A minibinder for a bacterial histidinol-phosphatase

The target, histidinol-phosphatase: MYPHDYHLHSHFSCDCKASIVEQCLSALQKGLPEIGVTDHFDLHPGDECAGFFRPIEWAAELDRARQEFAGRLIVRAGIELGEPHIYHAECQALLQSYPFDYVLGSLHWVGAEIIFDRQYFQRSPDEAYGLFFEELERMTRVGGFDILSHFDVVVRVGKPIYGGYEPRRYEEAIRAILKNCIEHGIALDLNTQGLRNRCQLLTPGVEVLTWYAEMGGERVTLGSDAHKPDDIAANFDLALEALRAAGLKYVTQFEQREAKLVRIE

The starting 85-residue binder: HSRRKIAKRFLRQIRNILEITFAQLGVQIKKFPKKHKHPLSKSELIEMVEIAARTFAPRVAKLAQRMREARNNGGRRRRRRNDDF

Modelled complex:
Amino acid sequence: MYPHDYHLHSHFSCDCKASIVEQCLSALQKGLPEIGVTDHFDLHPGDECAGFFRPIEWAAELDRARQEFAGRLIVRAGIELGEPHIYHAECQALLQSYPFDYVLGSLHWVGAEIIFDRQYFQRSPDEAYGLFFEELERMTRVGGFDILSHFDVVVRVGKPIYGGYEPRRYEEAIRAILKNCIEHGIALDLNTQGLRNRCQLLTPGVEVLTWYAEMGGERVTLGSDAHKPDDIAANFDLALEALRAAGLKYVTQFEQREAKLVRIE
Amino acid sequence: HSRRKIAKRFLRQIRNILEITFAQLGVQIKKFPKKHKHPLSKSELIEMVEIAARTFAPRVAKLAQRMREARNNGGRRRRRRNDDF
């Protein structure tokens, strides 16, 4: 059915209450063969989740879950790094503290402003989206992660405020980011969370995925961004539809930071 | 309320730096004992603690610098990622 869910949270994220076991049970009930637990690791001083991640307790709980579900569900060790290009040394220290299977990189802050605050959108849409993509270009140029989270997540708040979002207006910036991803072997997190909020968008959507495929990009993972058990694998039918419409033929599996393409049909 | 939440995040980040520092040390220790018959000597343990302390202090100093820079740029109110949009 679905190959995995590679973007989901547990109670090691400040905005999630579900235990790792609860998320594993939901994944199993939904027929998934594999998941990855990807809690927030945020360092921006203003971030609500800054310092919330508890590496030692998380590793112990994750290891117990991997043992409990052995033979029934593959549980990957993942993490969602906030602004890894800014906090590179600190992120590398975390990555050296545990044998992660894969690493998400996410952009939630542009300078001192979080993209989820209405105040960020007191500027024109071209400025708001342009500044976000400019920062994302810097993040992907630096690298240090395996999967780029929710490419254009800025639209979650931006689209309801501005009334629209046209990726083509930012095509040059987006293609520069995609080029960095391809050069660094960074996969795209095909993230369904936006389909469950007011923006009603897949991030990235089919147009951006089509550009990625045209440029020779092949690496995509599926992510619900689930913060509760019911949301695991949510809207993956629509994500797979977009992936196929873009001409992409593979989903990417990770083990110990190494990518493997798995053909979809 | 904001100042208390910022102070709580700061203290939480110090704890986080401490945990990461010792987790890295734990990984390094596990890599070495695979080839050794006996546990670390007292002098080896003291050396590892000194390495952890020398690693921890600059990380806390960097955190403090970043907090100062964030105050100079003006704090921003933060919405939860899942709440409203």

All structures and binding effects described here were computed, and none was measured.

The binder's first helix lay along the target's loop from D47 to R54 and reached a patch around F41, A93, L94 and S97. Its second helix met target P45, Y87 and E90, while its arginine-rich tail approached H40, D42 and R118.

The first candidate was R15Y. Binder R15 had hydrogen-bonded to the backbone of target G51 and rested against R54. The substitution was predicted to impair binding. No reliable placement emerged, so any reason is tentative, but tyrosine may be unable to reach that backbone as a flexible arginine does.

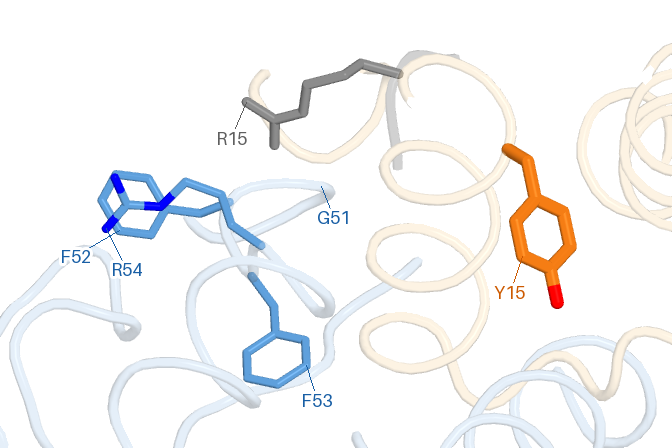
R15Y overlaid on the earlier pose near target G51 to R54, with the old side chain gray, the new one orange and target residues blue. Here and below, any dashes link polar atoms that lie close in one sampled model; the discussion ignores those that don't recur across predictions.

Next came N16M+I20V+N73Y. Binder N16 had touched target G51 and hydrogen-bonded to the F53 backbone, I20 had sat against F41, A93 and L94, and N73 had grazed A112. The predicted effect was positive, and this became the current lead. M16 spread across target F41, G51, F53 and P55, V20 kept isoleucine's partners, and Y73 settled on A112. Methionine plausibly suited that nonpolar surface, although no substitution was tested alone.

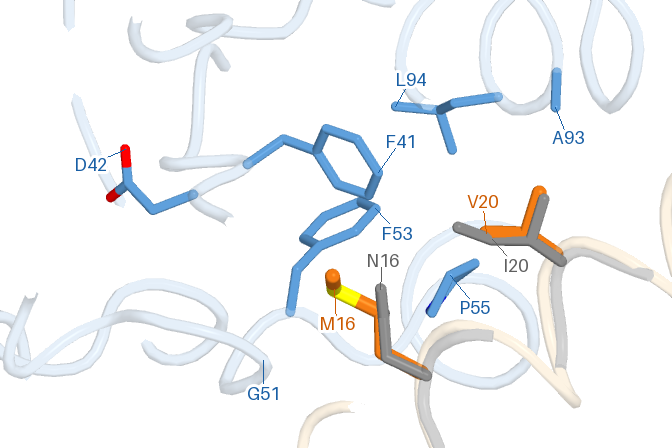
N16M and I20V with target F41, G51, F53, P55, A93 and L94.

In E19D+A23E+R79A, the outgoing E19 had lain against target R54, P55 and I56, hydrogen-bonding to the I56 backbone. Binder A23 had only brushed S97, and R79 had brushed I114 and D117. Together the substitutions were predicted to be harmful. E23 met target I56 and A79 met F116, but the shorter D19 lost R54 and the hydrogen bond, and binder R15 lost its backbone bonds. A loosened hold on the target loop may explain the result.

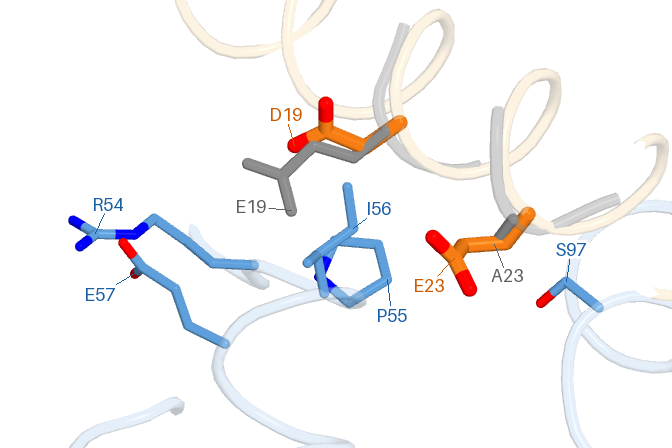
E19D and A23E beside target R54 to E57 and S97.

R76I+R81N+F85S altered the tail. Binder R76 had skimmed target A112, E113 and Q119, and F85 had leaned on V157 and N197. R81 had formed salt bridges with D42 and D47 and hydrogen bonds with H40 and H108. The combination was predicted to be harmless but brought no gain, so the current lead stayed. N81 made no lasting contact, while I76 found target G46 and E48, and S85 found R198. New contacts may have offset the lost ones.

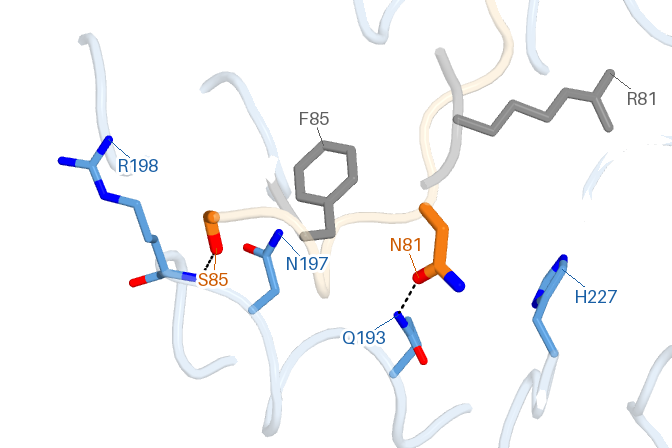
R81N and F85S near target Q193, N197, R198 and H227, with the old binder overlaid on the new pose.

A70F replaced a second-helix alanine that had rested on target P45. It was predicted to improve binding greatly, and became the current lead. The phenylalanine covered target H44, P45, G46 and A112, and binder R78 gained a backbone hydrogen bond with G46. The broad ring probably buried surface that a methyl group could not reach, and may have steadied the nearby tail.

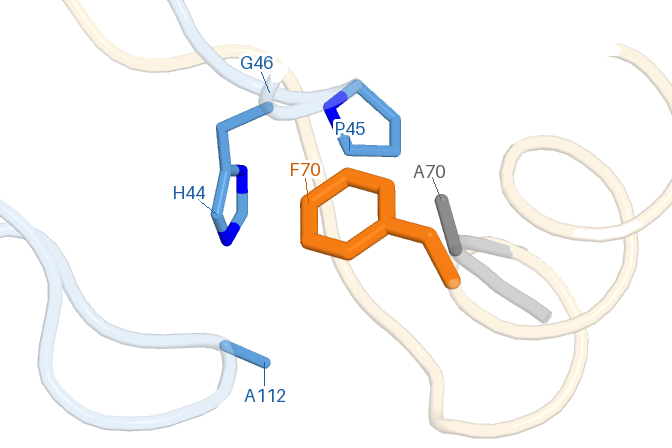
A70F with target H44, P45, G46 and A112.

Another candidate was A23F+R66Y+F85Y. Binder A23 had contacted target S97, R66 had lain on Y87 with a salt bridge to E90, and F85 had touched V157. The predicted effect was strongly negative. F23 reached target A59, S97 and Y98, and Y85 added R118 and R198, but Y66 kept only a hydrogen bond to E90. Losing the charge pair was a plausible cause, though the other substitutions could have contributed.

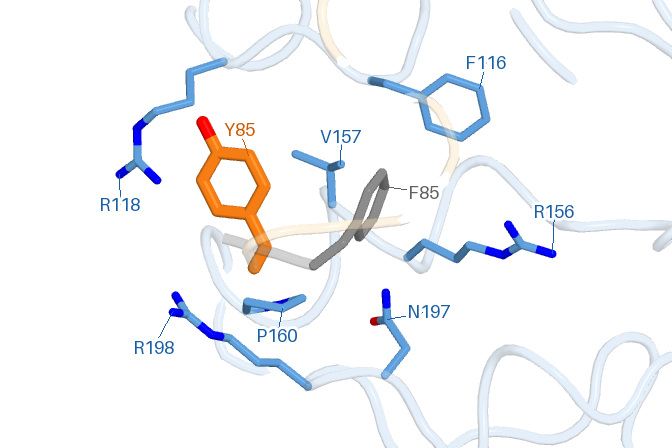
F85Y among target residues including R118, V157 and R198.

K62S shortened a binder lysine that had just reached target E90. This was predicted to impair binding. Serine hydrogen-bonded to E90, yet binder R15, A23 and F70 lost contact with target R54, S97 and H44, respectively. Lysine's positive charge near the glutamate may have been worth more than the new bond.

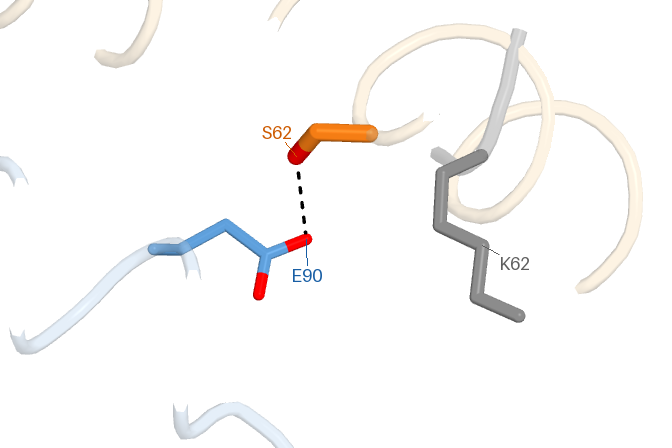
K62S and target E90.

A57P changed a second-helix residue that had no regular partner on the target. It was predicted to be very harmful. The binder could not be placed with confidence. Proline lacks the backbone NH that a helix uses for hydrogen bonding, so it may have distorted the fold.

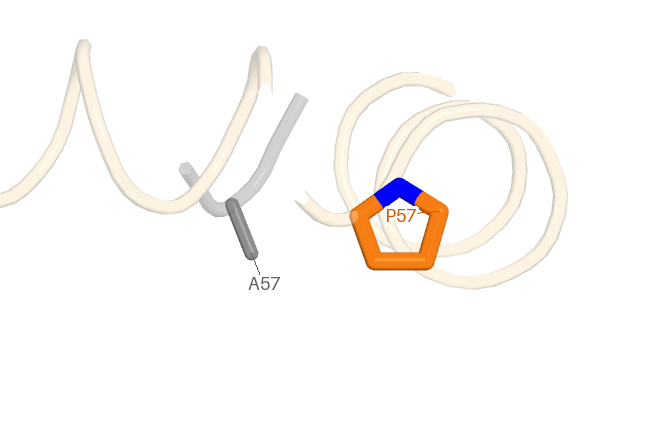
A57P overlaid on the earlier pose, with no target residue close enough to draw.

With R59W, the residue replaced had made only glancing contact with target A93. The substitution was predicted to impair binding severely. Tryptophan pressed against target E90, while binder R66 lost Y87 and Q13 moved from A50 and G51 to L43. The bulky ring perhaps crowded this region, and it also removed a positive charge near E90.

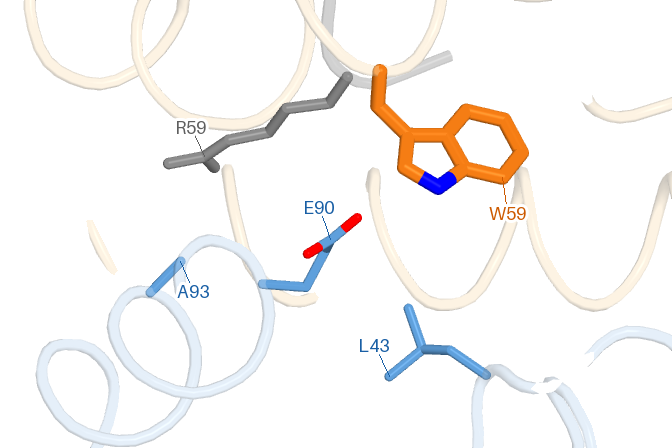
R59W with target L43, E90 and A93.

I46A+F56V+K62S involved binder I46 and F56, neither in sustained contact with the target, and again K62, at the fringe of target E90. The predicted effect was negative. A46 and V56 stayed off the interface, and S62 scarcely met E90. Since K62S alone had also fared worse, the cost of trimming the two hydrophobic side chains remained unclear.

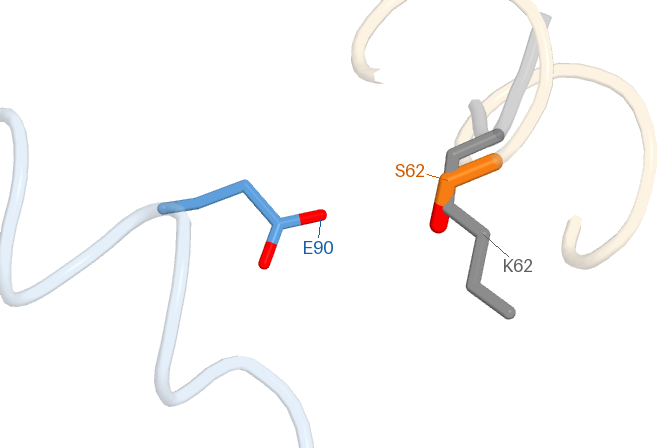
K62S, from the combined candidate, beside target E90.

M67F exchanged a binder methionine that had lightly touched target P45. It was predicted to leave binding about unchanged, and was not kept. The ring lay more fully on P45, but binder M16, R80 and R81 lost target L43, H108 and H227, respectively. With binder F70 already on that proline, another ring may have had little to add.

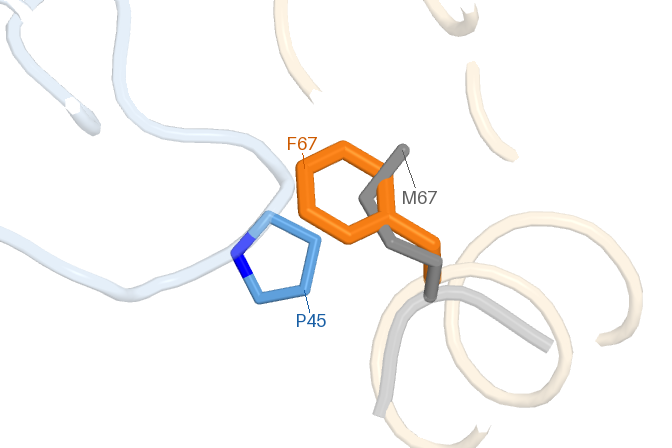
M67F and target P45.

D84E lengthened a tail aspartate that had formed a salt bridge with target R118. The change was predicted to be harmful. E84 made a backbone hydrogen bond with target R198, but the salt bridge disappeared. The extra methylene probably put the charge out of position.

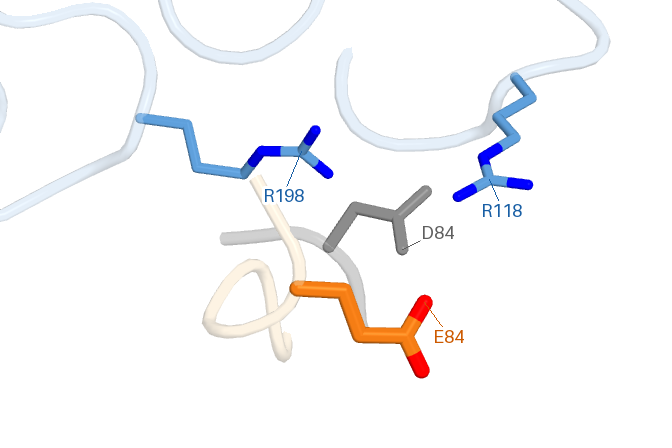
D84E with target R118 and R198.

In V27I, the original binder valine had sat against target S97. The predicted effect was negative. Isoleucine touched the same serine, and binder M16 lost target L43. These contacts offered no clear explanation.

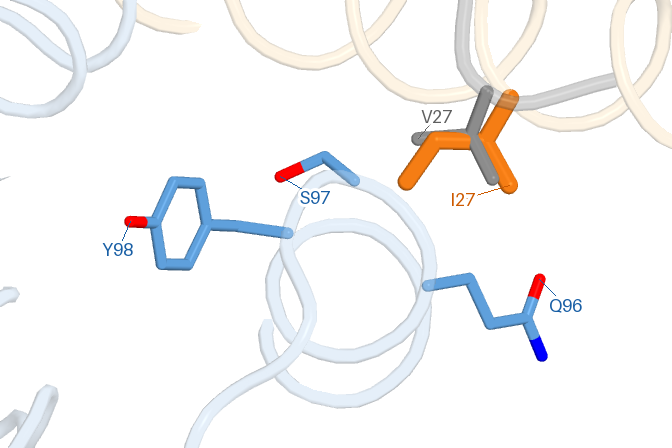
V27I near target Q96, S97 and Y98.

R66L replaced the binder arginine that had rested on target Y87 and paired with E90. It was predicted to impair binding heavily. Leucine held no stable contact, and the binder shifted. Its K62 took up a salt bridge with E90, but R15, M16 and E19 lost contacts with target R54, P55 and I56. As R66Y had hinted, this position seemed to need both length and positive charge.

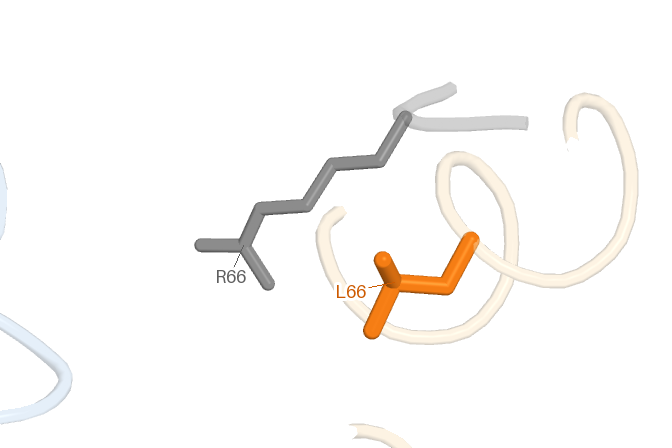
R66L with the old binder overlaid on the new pose and no target residue close enough to draw.

The best design overall carried N16M+I20V+N73Y+A70F. It had a confidently modelled interface and was predicted to bind far better than the start.

Its sequence: HSRRKIAKRFLRQIRMILEVTFAQLGVQIKKFPKKHKHPLSKSELIEMVEIAARTFAPRVAKLAQRMREFRNYGGRRRRRRNDDF

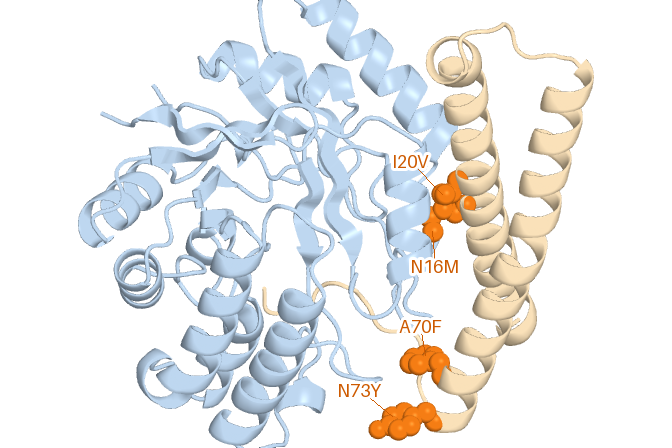
The final complex, with the target pale blue, the binder pale orange and the side chains changed from the start as orange spheres.

For this target, the predictions favored nonpolar cover in two places: an aromatic ring at binder position 70 over target H44, P45, G46 and A112, and, less certainly, methionine at 16 with valine at 20 around target F41. Binder Y73, on target A112, arrived with that pair. They also favored keeping long charged side chains, with binder R15 and E19 along the target backbone from G51 to I56, R66 on target Y87 and E90, and K62 nearby. In the tail, aspartate at 84 was preferred for pairing with target R118, while the exact arginine contacts appeared more negotiable.

The predictions argued against removing positive charge near target E90, putting proline in the second helix, or adding bulk at binder positions 27 and 59. A new contact often failed to help when established ones were lost elsewhere.